Scientist: The target is a ribbon-helix-helix protein of the CopG family, possibly just one domain of it, and the binder is a nanobody facing a site made of helices and loops.

The target sequence is: MKTVTTRIPEDDEELLAELEAELTADRSEVLRRLIRDGLDEWRREKALDGLRNHELTIRRAAEIADVPYVEMVTLAAEEGIDVGYSTDDLERDLGRI

The starting nanobody is: EVQLVESGGGVVQPGGSLRLSCAASGFTFGDYSMSWVRQAPGKGPEWVSWISSYRGRTFYADSVKGRFTISRDNSKNTLYLQMNSLRPEDTALYYCATDLDDDPFFLSSSQGTLVTVSS

How do they meet?

Colleague: All structures here are predicted, and the binding outcomes are computed from them rather than measured. Numbering is sequential along each chain, with no antibody scheme. The binder's Trp47, Trp50 and Phe59 cover the target's stretch from Asp66 to Glu71, while its Pro45, Phe105 and Leu107 gather around target Ile97. Binder Arg55 and Arg57 form salt bridges with target Asp40 and Asp66, respectively. Each mutant changes the binder and is compared with the reference, the best design so far.

Scientist: Is the mutant with R55P, F59Q and D99N predicted to strengthen or weaken binding?

Colleague: To weaken it. It gives up the salt bridge to target Asp40 and the ring lying against target Val67, Pro68 and Glu71. Either loss could matter, but the mutant cannot be placed reliably.

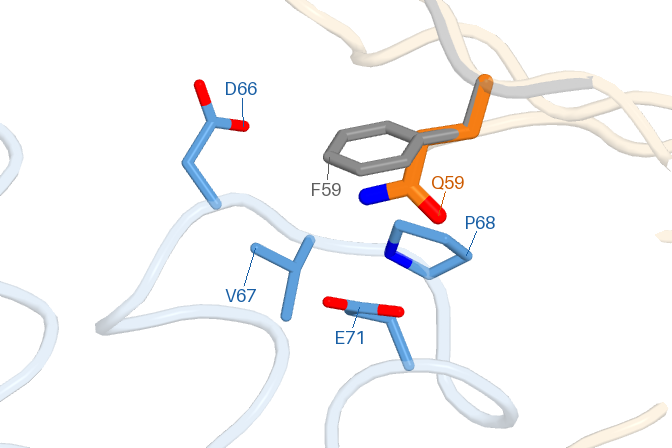
F59Q laid onto the reference pose near target Asp66, Val67, Pro68 and Glu71, with the old side chain gray, the new one orange and target residues blue. These views use one predicted model apiece and draw its polar contacts as dashes; the text goes by what most predictions agree on, which may be fewer bonds.

Scientist: Do W50M and D103T make a better or a worse binder?

Colleague: A worse one, by prediction. Binder Trp50 covers target Asp66 to Pro68, and binder Asp103 pairs with target Arg96. The new contacts are uncertain, but flexible methionine may substitute poorly for a broad ring.

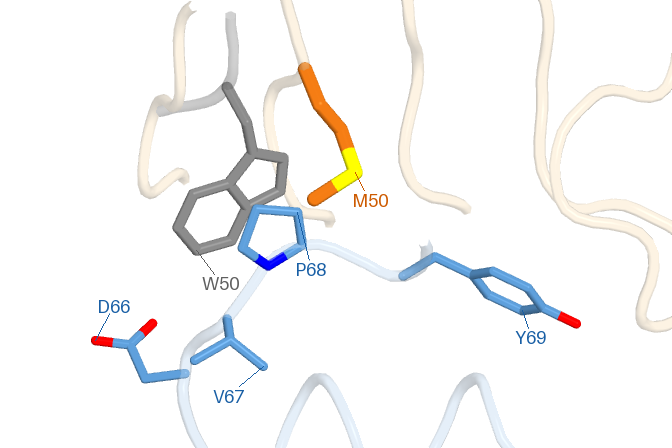
W50M beside target Asp66, Val67, Pro68 and Tyr69.

Scientist: True or false: with S52N and P104Y, predicted binding falls below the reference.

Colleague: True. Binder Ser52 hydrogen-bonds to target Asp66, and binder Pro104 rests on target Tyr69. Losing proline might loosen its loop, though no dependable pose emerges to show it.

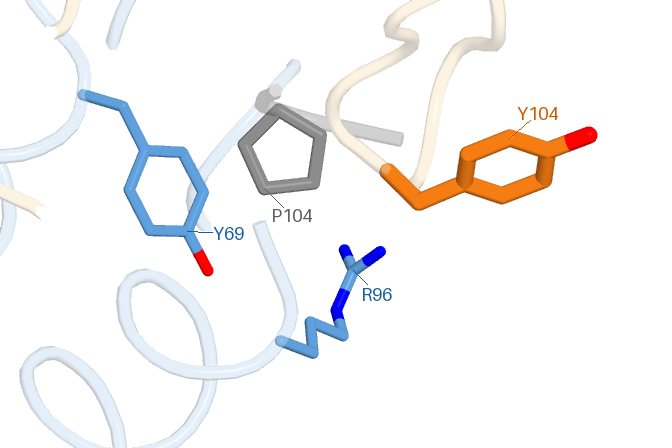
P104Y laid onto the reference pose near target Tyr69 and Arg96.

Scientist: Are S33G and D101G likely to strengthen binding?

Colleague: Yes, the predicted gain is large, and this becomes the reference. Neither original residue touches the target steadily, nor does Gly33. Now binder Gly101, Asp103 and Pro104 make backbone hydrogen bonds to target Arg59, and Pro104 also reaches target Leu90. Binder Asp99 escapes the like charge of target Glu63, while the salt bridge to target Arg96 disappears. Glycine may let the loop bend around Arg59, but neither mutation can be credited alone.

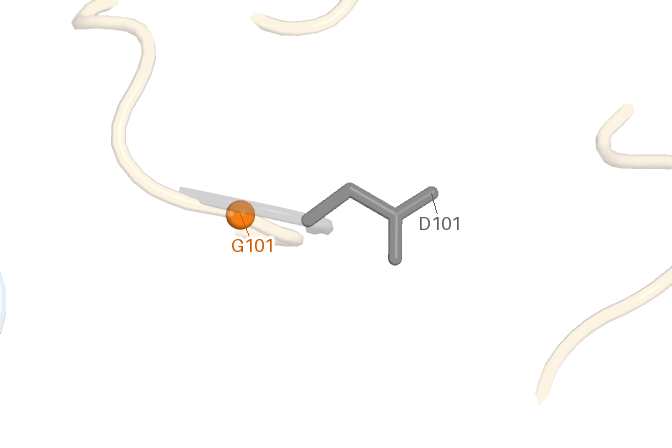
D101G, with no target residue near enough to be drawn.

Scientist: In what direction, if any, would S52D, F59D and D103G move binding?

Colleague: Sharply downward in the prediction, with no trustworthy pose. Binder Ser52 grazes target Asp66 and binder Phe59 touches target Glu71, so the new aspartates plausibly meet repulsion, besides sacrificing aromatic packing.

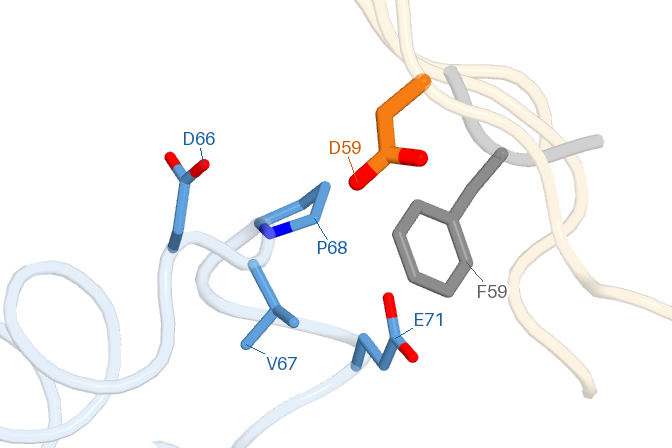
F59D beside target Asp66, Val67, Pro68 and Glu71.

Scientist: Quick check on S52G, D102E and D103G: gain, loss or wash?

Colleague: A predicted gain, and all three carry forward. Binder Asp102 only brushes target Arg59 and Tyr69, whereas the longer glutamate hydrogen-bonds to target Thr57. Binder Gly103 keeps the bond to Arg59, which needs only backbone, and Gly52 still grazes target Asp66. Binder Arg57 loses a salt bridge to target Asp40, and binder Phe105 leaves target Val70. The new bond may help, but its effect is not isolated.

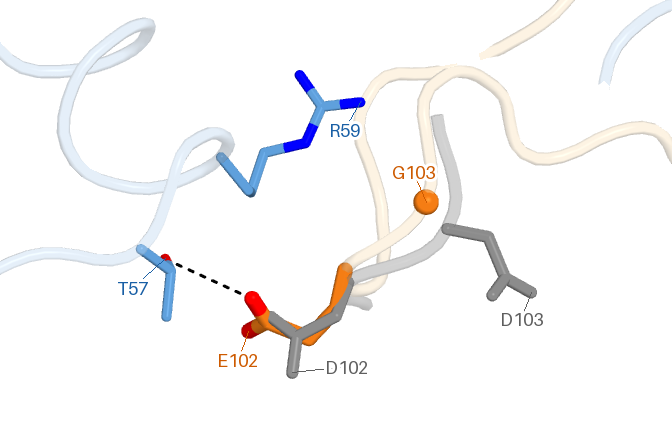
D102E and D103G beside target Thr57 and Arg59.

Scientist: Are R55Y and L107V predicted to strengthen or weaken binding?

Colleague: To weaken it. Tyr55 still lies against target Arg36, without arginine's repulsion, but loses the salt bridge to target Asp40. Val107 keeps touching target Ile97, and binder Arg57 gains bridges to target Asp40 and Asp66. These contacts do not readily explain the decline.

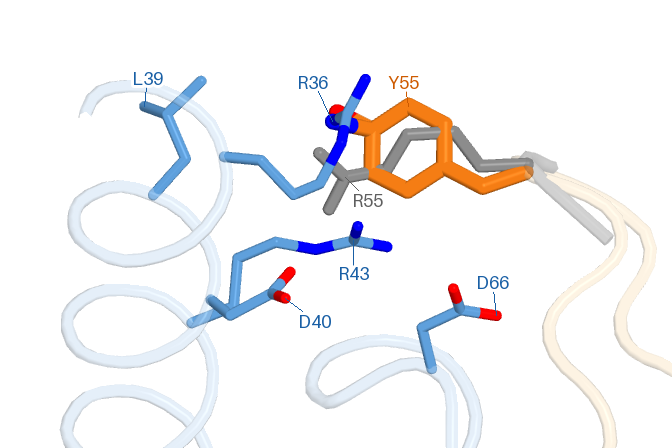
R55Y near target Arg36, Asp40 and Arg43.

Scientist: Would W50L, R55W and G101Q give a better or a worse binder?

Colleague: A much worse one is predicted, with its placement unresolved. The ring over target Pro68, the charge paired with target Asp40 and the glycine bonded to target Arg59 all go together, so blame cannot be divided.

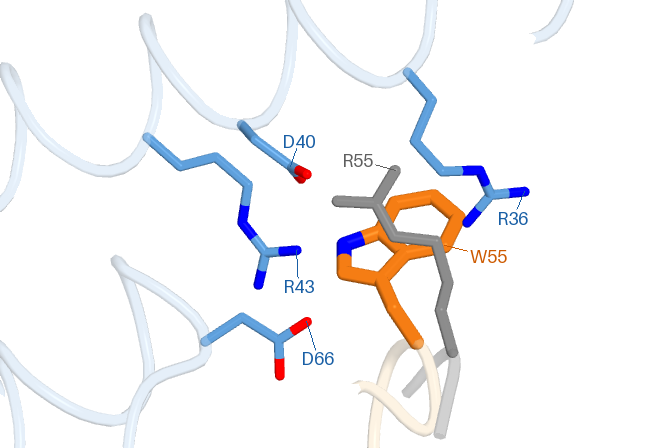
R55W laid onto the reference pose near target Arg36, Asp40 and Arg43.

Scientist: True or false: with G33Y and E102D, the binder no longer matches the reference.

Colleague: True, predicted binding is far weaker. Binder Gly33 has no steady target contact, but tyrosine might crowd its surroundings, and aspartate may fall short of target Thr57. The structure is too uncertain to confirm either idea.

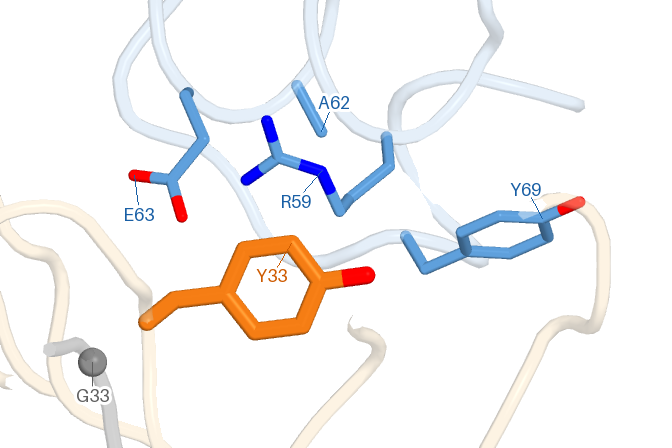
G33Y near target Arg59, Ala62, Glu63 and Tyr69.

Scientist: Are R57P, G103E and L107F likely to strengthen binding?

Colleague: No, they are expected to weaken it greatly, and no clear pose emerges. Binder Arg57 hydrogen-bonds to the backbone of target Ala65 and Asp66, and proline has no donor to offer. Larger side chains near target Arg59 and Ile97 may also fit poorly.

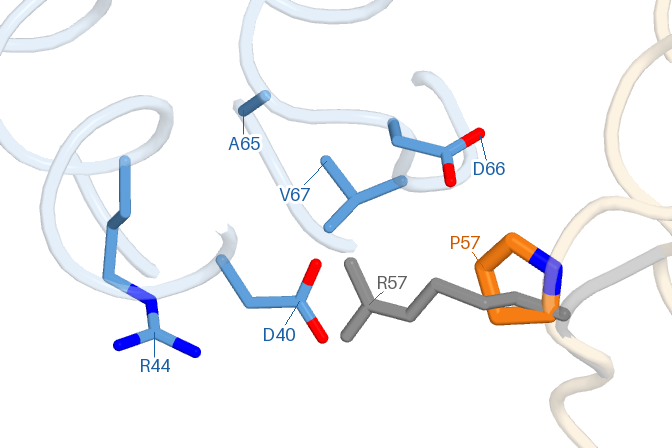
R57P laid onto the reference pose near target Asp40, Ala65 and Asp66.

Scientist: Which way, if any, would Y54R and E102D move binding?

Colleague: Neither way; predicted binding stays about level, and the reference stands. Position 54 trades packing on target Asp66 for a hydrogen bond to the backbone of target Glu63, while pressing a positive charge against target Arg43. Asp102 loses the bond to target Thr57. These effects may cancel, or each may be small.

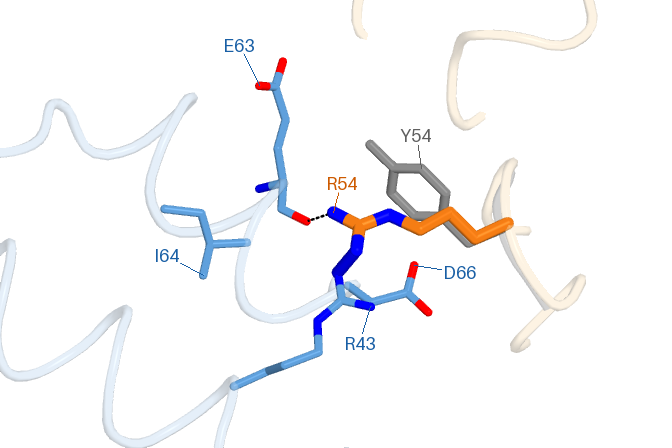
Y54R near target Arg43, Glu63 and Asp66.

Scientist: F59W with G103F: gain, loss or wash?

Colleague: A large predicted loss. Trp59 touches target Pro68 and Val70 but leaves Val67 and Glu71, and binder Trp47 comes off Pro68. Phe103 keeps its backbone bond to target Arg59, yet binder Asp99 stops packing there and binder Glu102 releases target Thr57. The added bulk seems to displace neighbours.

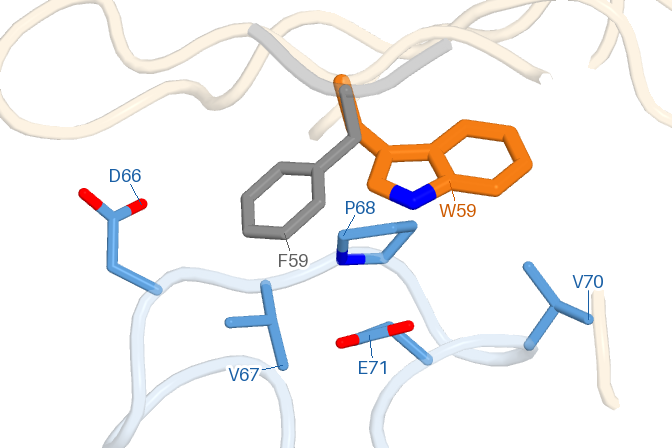
F59W beside target Val67, Pro68, Val70 and Glu71.

Scientist: Is the W50V and R57H mutant predicted to bind more strongly or more weakly?

Colleague: Much more weakly, with no settled placement. Valine probably cannot cover target Asp66 to Pro68 as tryptophan does, and histidine may lack arginine's reach to the backbone of target Ala65 and Asp66.

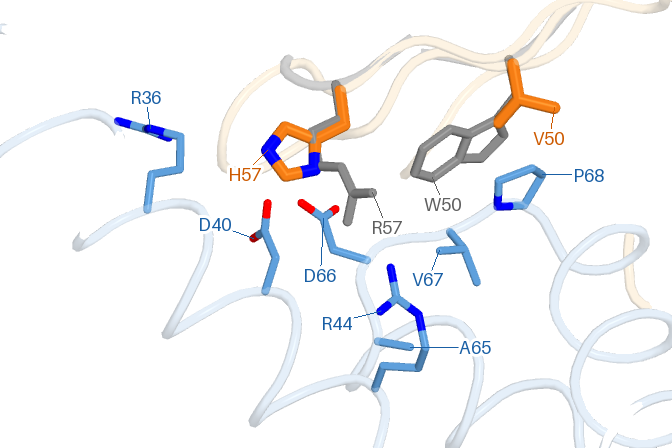
R57H and W50V laid onto the reference pose near target Ala65, Asp66, Val67 and Pro68.

Scientist: Do Y54G and R55Y make the binder better or worse?

Colleague: Better, by prediction, and this becomes the reference. Gly54 gives up contact with target Asp66. Tyr55 replaces the salt bridge to target Asp40 with packing and a hydrogen bond, and leans on target Arg36 without repulsion. Binder Arg57 also packs and pairs with Asp40. Since R55Y fares worse alongside L107V, with Tyr54 present, removing the neighbouring ring may let Tyr55 settle.

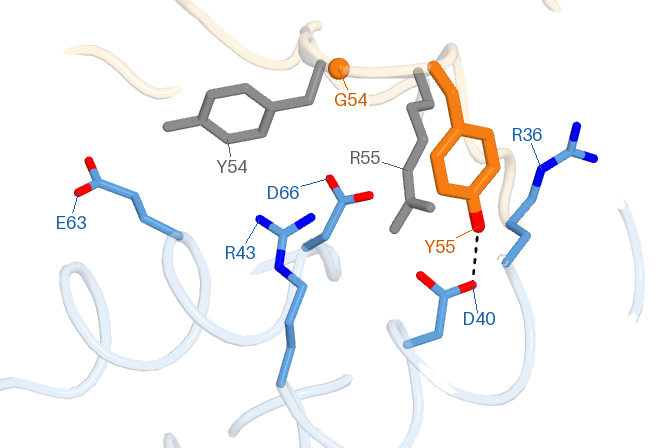
R55Y and Y54G near target Arg36, Asp40, Arg43 and Asp66.

Scientist: True or false: R57Q and F59N leave binding weaker than the reference.

Colleague: True, far weaker as modelled, and the new contacts cannot be trusted. Neutral glutamine cannot keep the salt bridge to target Asp40, and small, polar asparagine probably covers target Val67 and Pro68 poorly.

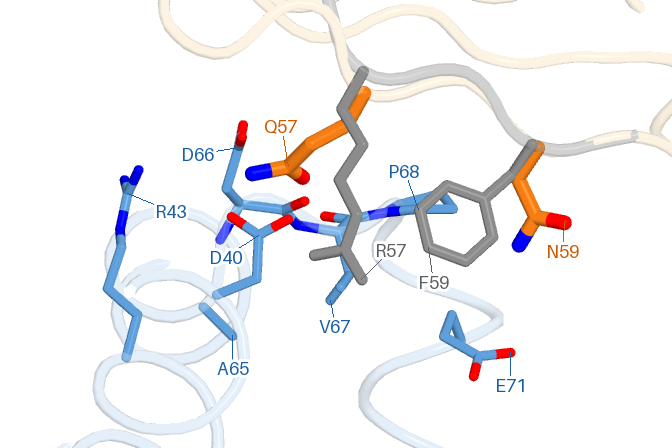
R57Q and F59N laid onto the reference pose near target Asp40, Asp66, Pro68 and Glu71.

Scientist: Are F59Y and G103W likely to improve binding?

Colleague: No, a steep drop is predicted, without a reliable pose. Tyrosine adds a hydroxyl to the ring against target Val67, Pro68 and Glu71, while tryptophan may crowd the loop around target Arg59. Either could be responsible.

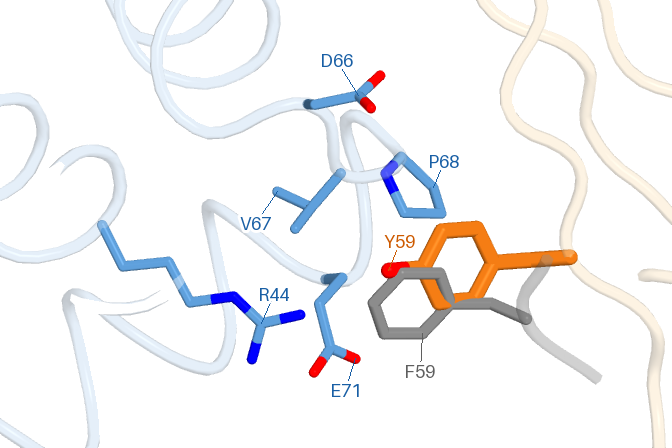
F59Y near target Arg44, Val67, Pro68 and Glu71.

Scientist: In what direction would Y55K, F59Y and G101D take binding?

Colleague: Far downward, as computed. Lysine restores positive charge near target Arg36, the hydroxyl returns at binder position 59, and aspartate replaces a glycine bonded to target Arg59. With the pose uncertain, all remain possible causes.

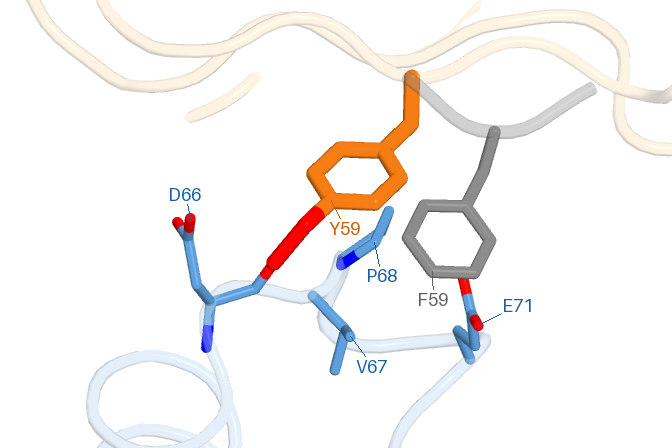
F59Y beside target Asp66, Val67, Pro68 and Glu71.

Scientist: F59D plus P104S: gain, loss or wash?

Colleague: A heavy predicted loss, with no convincing placement. Aspartate puts negative charge near target Glu71, and serine removes the rigid ring resting on target Tyr69 and Leu90. Both plausibly cost nonpolar packing.

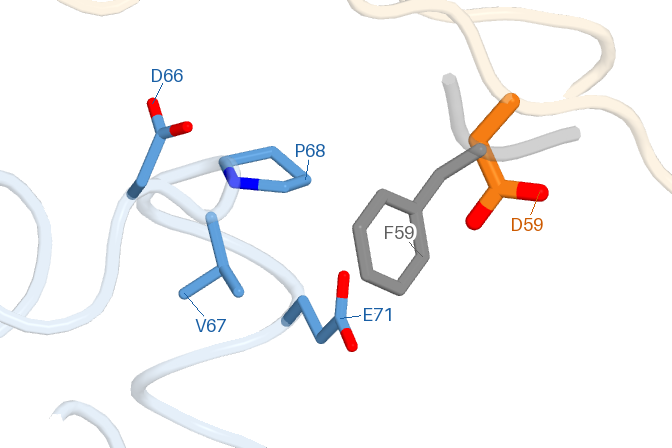
F59D beside target Asp66, Val67, Pro68 and Glu71.

Scientist: Are Y55G and E102D predicted to strengthen or weaken binding?

Colleague: To weaken it greatly. Gly55 abandons target Arg36 and Asp40, and Asp102 loses target Thr57. Binder Arg57 gains a salt bridge to target Asp66 but loses its packing on Asp40 and its bond to target Ala65. Because E102D is tolerated alongside Y54R, losing Tyr55 seems the likelier cause.

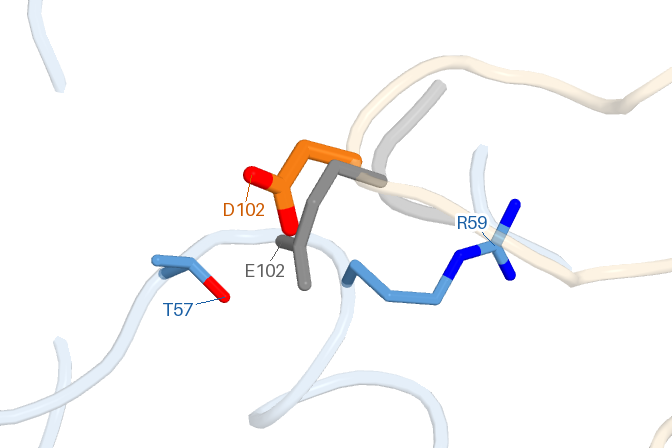
E102D beside target Thr57 and Arg59.

Scientist: Which design is best overall?

Colleague: The one carrying S33G, S52G, Y54G, R55Y, D101G, D102E and D103G. It is predicted to bind far better than the start, with moderate confidence in its interface.

Its sequence is: EVQLVESGGGVVQPGGSLRLSCAASGFTFGDYGMSWVRQAPGKGPEWVSWIGSGYGRTFYADSVKGRFTISRDNSKNTLYLQMNSLRPEDTALYYCATDLGEGPFFLSSSQGTLVTVSS

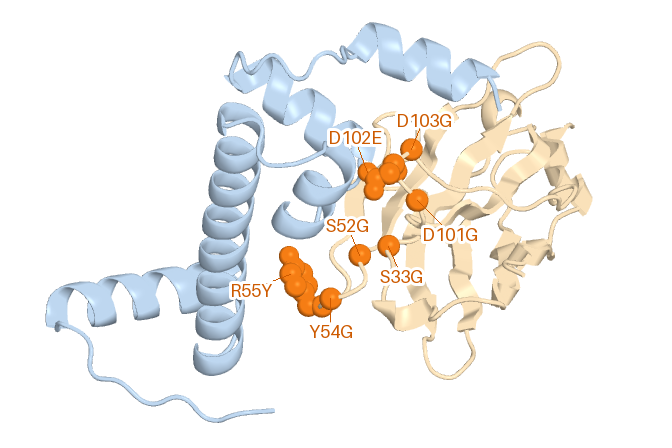
The final complex, with the target pale blue, the binder pale orange and side chains that differ from the start as orange spheres.

Scientist: So what does this target want from a binder?

Colleague: The predictions favor aromatic cover around target Pro68 from binder Trp47, Trp50 and Phe59, and nonpolar contact around target Ile97 from binder Pro45, Phe105 and Leu107. At target Asp40 they favor binder Tyr55, with glycine at 54, and the long, positive Arg57, which also bonds to the target's backbone. Target Arg59 is held by binder Asp99 and the backbone of Gly101, Gly103 and Pro104. Binder Glu102 reaches target Thr57, though that bond appears less essential.

The predictions discourage bulk at binder positions 33, 101 and 103, acidic side chains facing target Asp66 and Glu71, and replacing binder Trp50, Arg57, Phe59 or Pro104. Every mutant combines mutations, so these preferences for individual positions remain inferences.